Designing a minibinder for the PH domain of mouse SH3 domain-binding protein 2

This site on the PH domain of mouse SH3 domain-binding protein 2 poses a problem of mixed chemistry. Its strands carry aromatic and small side chains, while the neighboring loops are rich in serine and basic residues. A binder has to cover the nonpolar patches without leaving polar groups cut off from both water and partners.

Target sequence: GVAKAGYLHKKGGTQLQLLKWPLRFVIIHKRCIYYFKSSTSASPQGAFSLSGYNRVMRAAEETTSNNVFPFKIIHISKKHRTWFFSASSEDERKSWMAFVRREIG

The starting design is an 82-residue minibinder that meets the site with two helices.

Starting sequence: MSRKERQMAAIRRAAGIKRLALLEKLSVEVNRLLRKENRKSEEEGVQEQKEREYAAILKRFKPKYEKIFAKENRALARVRAQ

Structure prediction before any mutation:
Amino acid sequence: GVAKAGYLHKKGGTQLQLLKWPLRFVIIHKRCIYYFKSSTSASPQGAFSLSGYNRVMRAAEETTSNNVFPFKIIHISKKHRTWFFSASSEDERKSWMAFVRREIG
Amino acid sequence: MSRKERQMAAIRRAAGIKRLALLEKLSVEVNRLLRKENRKSEEEGVQEQKEREYAAILKRFKPKYEKIFAKENRALARVRAQ
């Protein structure tokens, strides 16, 4: 089975997606993160490896009325993308951060 | 649980097993992406190259996922029509 699965808002790349992060079904599996438009989507919309990522922390600077419980996954090298997600509650943020930290090692 | 509910649960479980097997293969590919060794390894383009490589892998896997989805939906529709 997968390490963790569930819905998160994920900071997107478009102007609108920076303001209102789209909802994605997110899976942590074998040091990878996969995200789908929904749990019933045929295939992943995107993926990335957690290799080289070494920090997971709350992203208080990204908190808005639309992104209430943000957290970020940060690479050891500044040349690599920081990934931002927002959970539905503080408990869910803690849980997701813990599972990502476990996968990072 | 009704006969229809048992049938639909079995269909969803079978598709889930196939999706997990495919996800295992996909994870192997995603984790095998190697940073190209060169003099400009710290360039900003490294992330963009990795993202293109991830997209290429996903493009190869997309029809395999679509096949599982389509077979699942057809089977569920038959049960619902009973």
């Amino acid at each position: 089975g997968v390490a963790k699965a569930g819905y998160l808002h994920k900071k997107g790349g478009t102007q609108l997606q920076l303001l209102k992060w789209p909802l994605r079904f997110v899976i942590i599996h074998k040091r990878c993160i996969y995200y789908f438009k929904s749990s019933t989507s045929a295939s992943p919309q995107g993926a990335f490896s957690l290799s080289g990522y070494n920090r997971v922390m709350r992203a208080a600077e990204e908190t808005t009325s639309n992104n209430v419980f943000p957290f970020k996954i940060i690479h050891i090298s500044k040349k690599h993308r920081t990934w931002f997600f927002s959970a539905s509650s503080e408990d869910e943020r803690k849980s997701w951060m813990a599972f990502v930290r476990r996968e990072i090692g | 649980m009704s006969r229809k509910e048992r049938q639909m649960a079995a269909i969803r479980r079978a598709a889930g097993i196939k999706r997990l097997a495919l996800l295992e293969k996909l994870s192997v590919e995603v984790n095998r992406l190697l940073r190209k060794e060169n003099r400009k390894s710290e360039e900003e383009g490294v992330q963009e190259q990795k993202e293109r490589e991830y997209a290429a892998i996903l493009k190869r896997f997309k029809p395999k996922y679509e096949k599982i989805f389509a077979k699942e939906n057809r089977a569920l529709a038959r049960v619902r029509a009973q």

Every complex here is modelled, and every binding outcome is predicted rather than measured. Each candidate is made from the best design so far, called the parent, and compared with it. All substitutions are in the binder.

1. Q: Binder Asn31, in helix 1, hydrogen-bonds to the target's Ser49 and Lys30 backbone, while Tyr65, in helix 2, rests on target Ala42, Ser43 and Pro44. Do N31Y and Y65D reduce the predicted affinity? A: Yes, they reduce it greatly, and the parent stays. The candidate cannot be placed reliably on the target. Tyrosine may be too large for the asparagine's polar niche, and aspartate may be a poor cover for proline, but their effects cannot be separated.

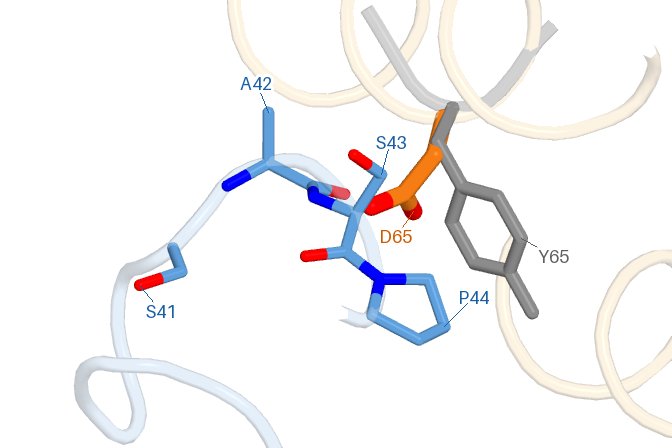
Y65D laid onto the parent's pose, with the old side chain gray, the new one orange, and target Ser41, Ala42, Ser43 and Pro44 blue. In every panel, a dashed line is a polar contact in that particular model; the discussion ignores those that don't recur across predictions.

2. Q: Binder Glu37, in helix 1, has no consistent contact with the target. Does E37M improve predicted binding, or is it a liability? A: It is a large liability in this parent and is set aside. No dependable bound arrangement emerges, and the contacts do not explain why.

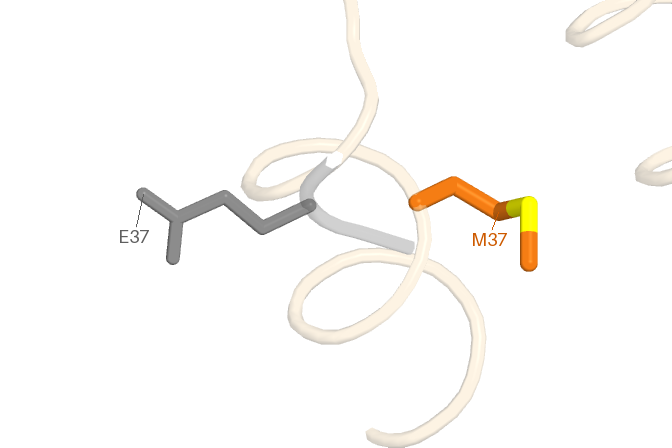
E37M laid onto the parent's pose, with no target residue near enough to draw.

3. Q: Binder Tyr54, in helix 2, lies against target Ala47 and Phe48 and hydrogen-bonds to the Ser49 backbone. Is Y54A a gain or a loss for binding? A: Seemingly a gain, by prediction, and it becomes the parent. Ala54 only grazes target Ala47, so new contacts do not account for this. Perhaps fitting the bulky ring against the strand costs more than its interactions repay.

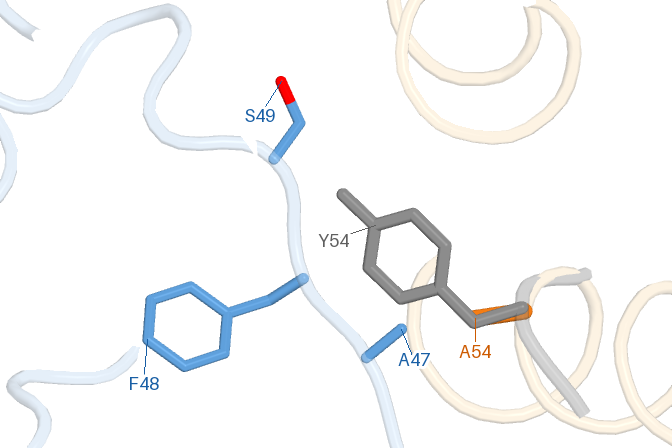
Y54A beside target Ala47, Phe48 and Ser49.

4. Q: In helix 1, binder Glu24 hydrogen-bonds to target His29 and leans on Lys30, while binder Ser27 bonds to target Tyr34 through both backbone and side chain. Would you keep the candidate with E24W and S27F, or drop it? A: Drop it; predicted binding suffers badly. Its placement on the target is uncertain. Two large aromatics probably crowd a close polar junction, though neither can be blamed individually.

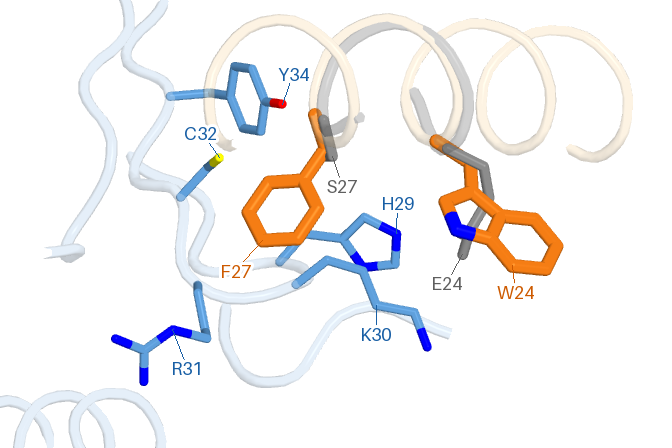
S27F and E24W laid onto the parent's pose, near target His29, Lys30 and Tyr34.

5. Q: Binder Leu23, in helix 1, nestles against target His29 and Tyr34, and Glu43, in the binder's loop, brushes target Lys79. Do L23R and E43D confer improved recognition of the target? A: No, predicted recognition worsens sharply, and the parent stands. The model finds no convincing complex. Putting a long, charged arginine where leucine fits against two rings is the more drastic change and a plausible cause, but this pair does not isolate it.

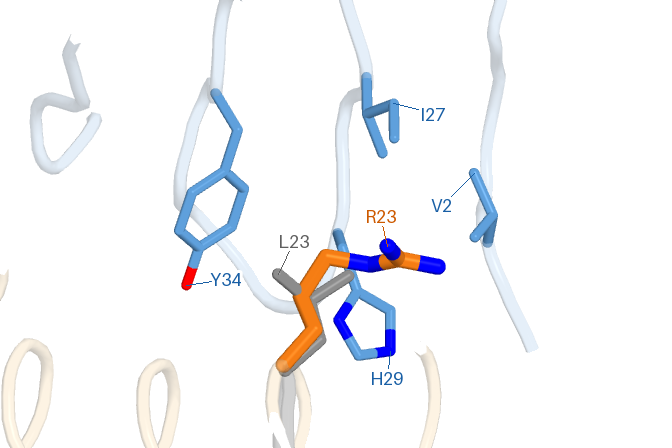
L23R among target Val2, Ile27, His29 and Tyr34.

6. Q: Binder Glu24 hydrogen-bonds to target His29 and touches Lys30. If E24D is the only difference from the parent, does predicted binding remain the same? A: No, it increases, and this candidate becomes the parent. Asp24 keeps the His29 bond without the Lys30 contact, and binder Glu42 gains a hydrogen bond to target Ser77. A carboxylate on a shorter tether may hold the histidine with less loss of freedom, or let the binder settle differently.

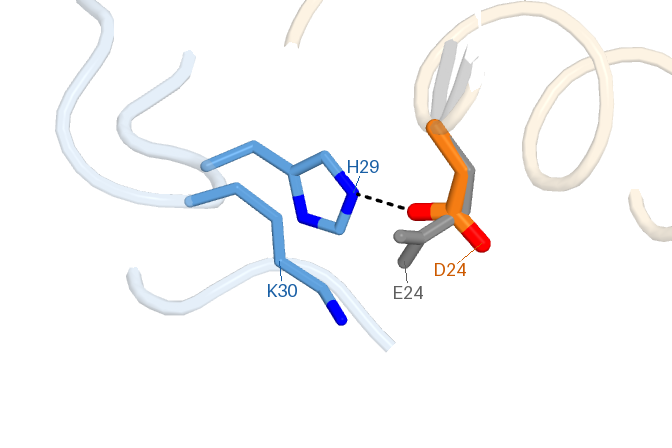
E24D next to target His29 and Lys30.

7. Q: Binder Leu23 sits against target His29 and Tyr34, and binder Asn31 links the target's Lys30 backbone and Ser49 by hydrogen bonds. Do L23W and N31H reduce the predicted affinity? A: Yes, by a wide margin, so neither is kept. No trustworthy binding geometry results. Both substitutions bring larger, rigid side chains to the contact face of helix 1, and either could hold it away from the target.

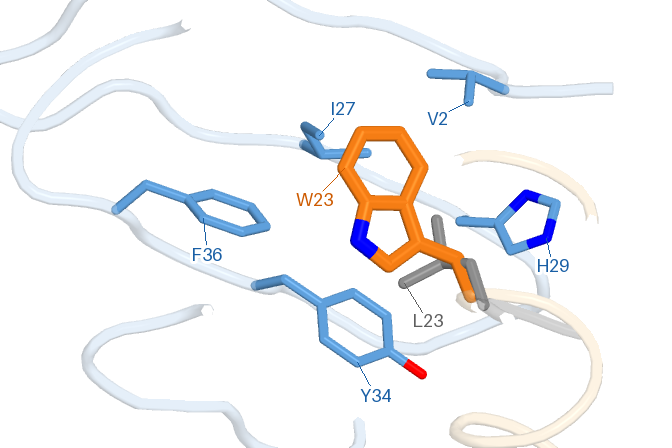
L23W among target Val2, Ile27, His29, Tyr34 and Phe36.

8. Q: Ser41, in the binder's loop, hydrogen-bonds through its backbone to target Ser77. Does S41Q improve predicted binding, or is it a liability? A: It is a liability, and serine stays. Gln41 lies against target His75 and Ser77, but the hydrogen bond is gone. The small serine may allow a loop shape that aims the backbone at its partner.

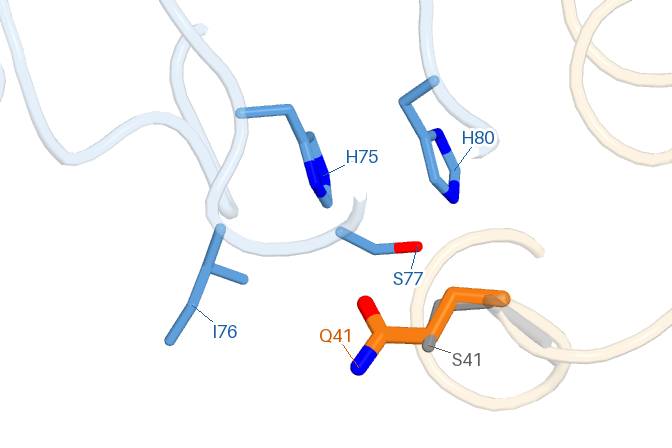
S41Q near target His75, Ile76, Ser77 and His80.

9. Q: Binder Glu51, in helix 2, forms a salt bridge with target Arg81. In your view, is E51F a gain or a loss for binding? A: Seemingly a heavy loss in the prediction, so the parent remains. Phe51 hardly reaches Arg81. Binder Glu42 and Gln47 also lose their hydrogen bonds to target Ser77 and the Arg81 backbone, respectively, and binder Val46 leaves target His80. The charge pair probably anchors this whole stretch of the interface.

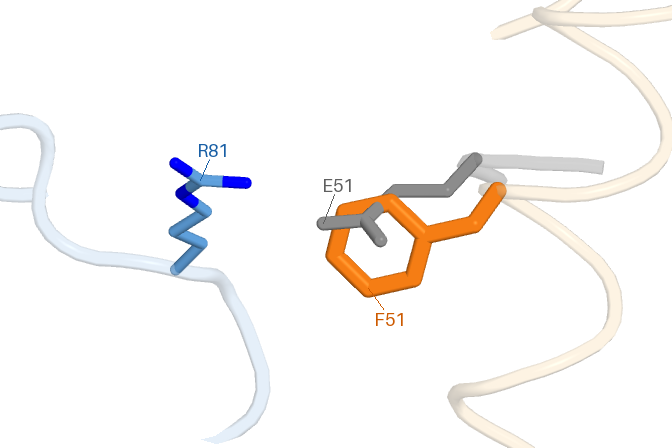
E51F beside target Arg81.

10. Q: Binder Leu23 contacts the rings of target His29 and Tyr34. Would you keep the L23I candidate or drop it? A: Drop it; predicted binding suffers severely. The binder no longer takes up a well-defined position. Isoleucine matches leucine in size and is similarly nonpolar, but branches closer to the backbone, so shape or helix preference seems to matter here.

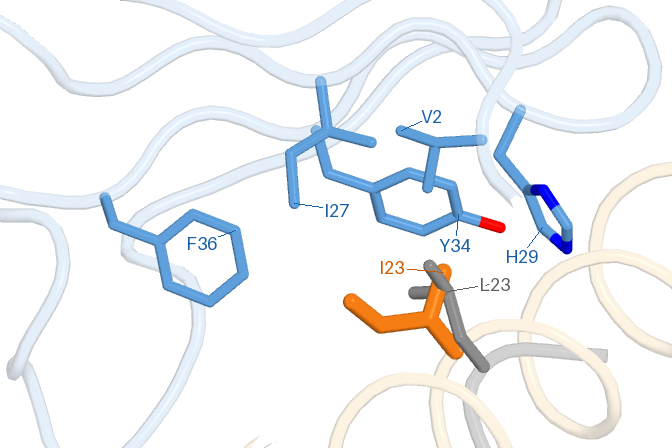
L23I with target Val2, Ile27, His29, Tyr34 and Phe36.

11. Q: Binder Glu37 now skims target His80, and binder Tyr65 covers target Ala42, Ser43 and Pro44. Do E37M and Y65F confer improved recognition? A: Yes, predicted recognition improves, and both pass into the parent. Met37 still only skims His80, while Phe65 rests on Ser43 and Pro44. That patch may need the ring more than the hydroxyl. E37M alone fares badly in candidate 2, but the parent has since changed, so credit cannot be assigned to Y65F alone.

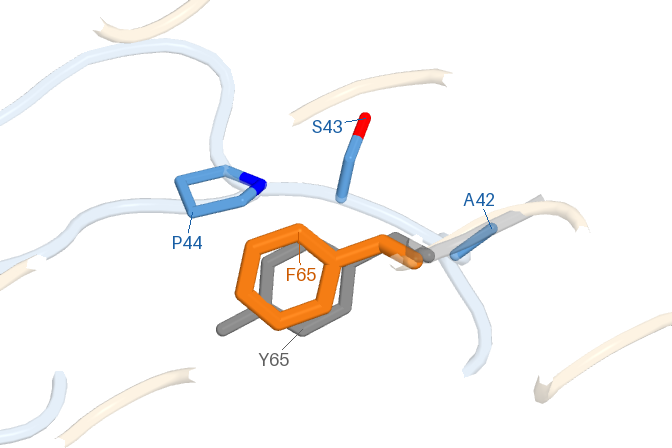
Y65F beside target Ala42, Ser43 and Pro44.

12. Q: Binder Asp24 hydrogen-bonds to target His29, and Glu66, in helix 2, lightly touches target Ala42. If D24L and E66N are the only differences from the parent, does predicted binding remain the same? A: No, it decreases, and both are discarded. Leu24 leans on target Lys30 with no bond to His29, and Asn66 grazes target Ala42 and Ser43. Binder Ser27 loses contact with target Lys30, as does binder Leu58 with target Pro44 and Ala47. The missing histidine bond is a likely cause, though it is not tested separately.

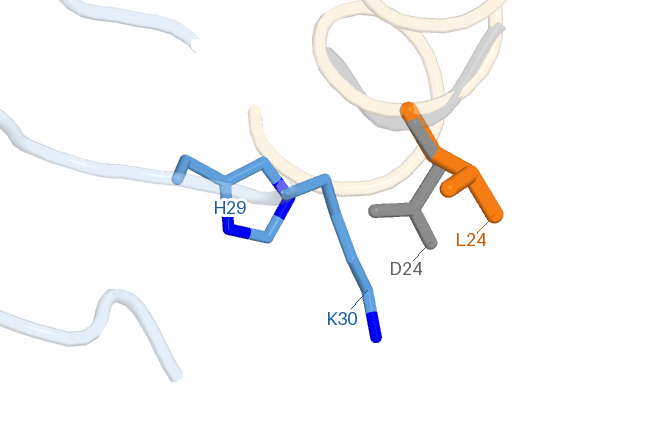
D24L next to target His29 and Lys30.

13. Q: Binder Leu34, in helix 1, rests on target Ser49, and Phe69, in helix 2, on target Ala42. Do L34G and F69A reduce the predicted affinity? A: No, they raise it, giving a new parent. Gly34 and Ala69 scarcely meet those partners, and binder Lys50 stops packing against target His80. However, binder Val30 now reaches target Ala47, binder Phe65 reaches target Ala42, and the binder's Glu42 backbone bonds to target Lys79. Less bulk at one or both positions may let the helices seat better.

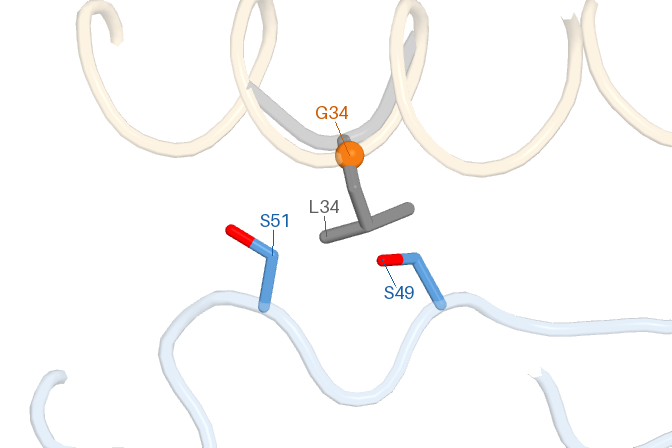
L34G near target Ser49 and Ser51.

14. Q: Binder Gln47, in helix 2, lies along target Arg81 and hydrogen-bonds to its backbone. Does Q47N improve predicted binding, or is it a liability? A: Neither; it is about neutral, and the parent stays. Asn47 bonds to the backbones of target Lys79 and Arg81 and contacts His80 and Arg81. Either amide seems able to serve this target loop.

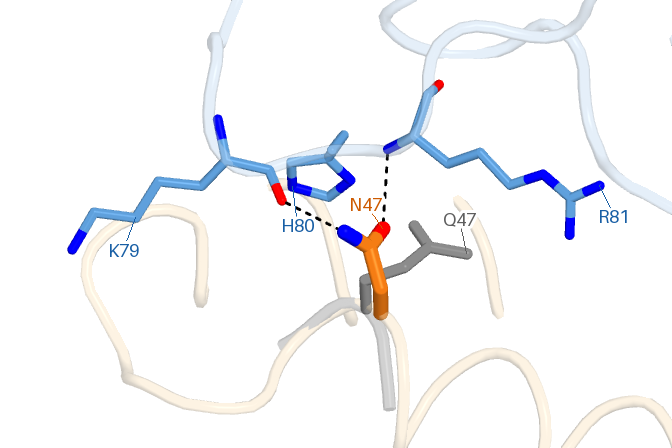
Q47N beside target Lys79, His80 and Arg81.

15. Q: Binder Glu42, in the loop, bonds through its backbone to target Lys79, and binder Glu66 just brushes target Ala42. Would you call E42D with E66L a gain or a loss? A: Seemingly neither; predicted binding is a wash, and the pair is not adopted. Asp42 keeps the bond and Leu66 stays at the margin, probably because neither side chain does much at the interface.

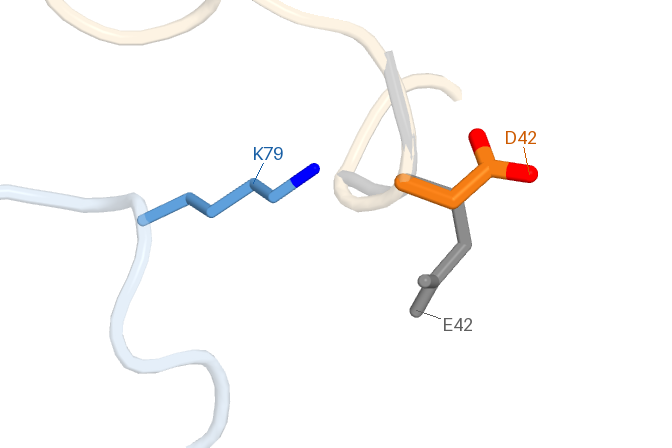
E42D next to target Lys79.

16. Q: Binder Arg35, in helix 1, makes glancing contact with target Ser51. Would you keep the R35H candidate or drop it? A: Either way; predicted binding hardly shifts, so the parent is retained. His35 gains a hydrogen bond to Ser51, which may merely replace a similar bond to water.

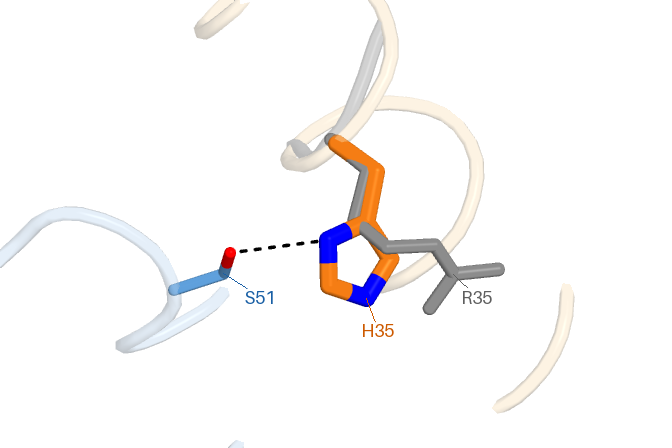
R35H beside target Ser51.

17. Q: Binder Leu20, in helix 1, lies against target Gly1. Does L20E confer improved recognition? A: No; predicted recognition is essentially unaffected, and leucine stays. Glu20 keeps the contact and adds a hydrogen bond to the Gly1 backbone. The end of a chain is often mobile and exposed, which could explain why either chemistry serves.

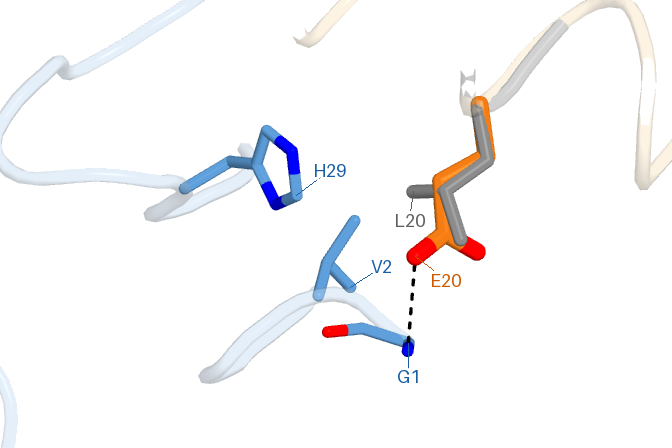
L20E near target Gly1, Val2 and His29.

18. Q: In the binder's loop, the Glu42 backbone bonds to target Lys79, which binder Glu43 only grazes. If E42A and E43D are the only differences from the parent, does predicted binding remain the same? A: Yes, it remains about the same, and the parent stands. Ala42 preserves the bond, and Asp43 stays marginal. A bond made by the main chain presumably has little need of the glutamate side chain.

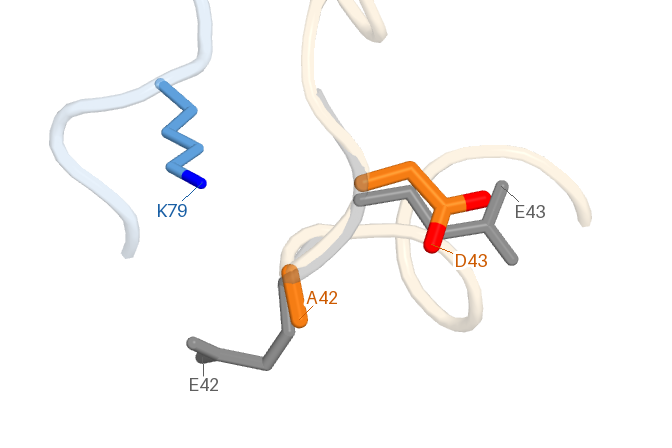
E42A and E43D beside target Lys79.

The best design overall is candidate 13, which carries E24D, L34G, E37M, Y54A, Y65F and F69A. It is predicted to bind far better than the start, and its interface is modelled with confidence.

Final sequence: MSRKERQMAAIRRAAGIKRLALLDKLSVEVNRLGRKMNRKSEEEGVQEQKEREAAAILKRFKPKFEKIAAKENRALARVRAQ

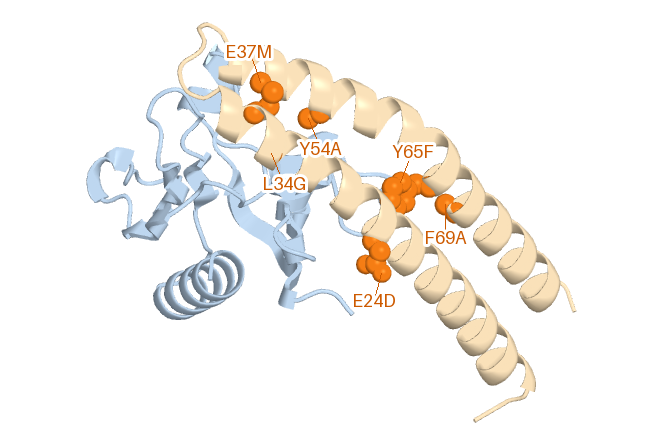
The whole final complex, with the target pale blue, the binder pale orange and side chains that differ from the start as orange spheres.

On helix 1, the predictions favor leucine at 23 against target His29 and Tyr34, where even isoleucine fails, and a short acid at 24 to bond with His29. The favored designs also retain small polar side chains at 27 and 31, serine for target Tyr34 and asparagine for target Lys30 and Ser49, although these positions are changed only in pairs. On helix 2, they favor glutamate at 51 for target Arg81, an amide at 47 for the same target loop, and an aromatic ring at 65 over target Pro44.

Binder positions 20, 35 and 42 tolerate the alternatives tried, and extra hydrogen bonds at 20 and 35 bring no predicted benefit. Small residues are preferred at 41 and 54 and, as a pair, at 34 and 69. The predictions argue against crowding positions 23 to 31 with large rings, removing the salt bridge, or assuming that more contact means better binding.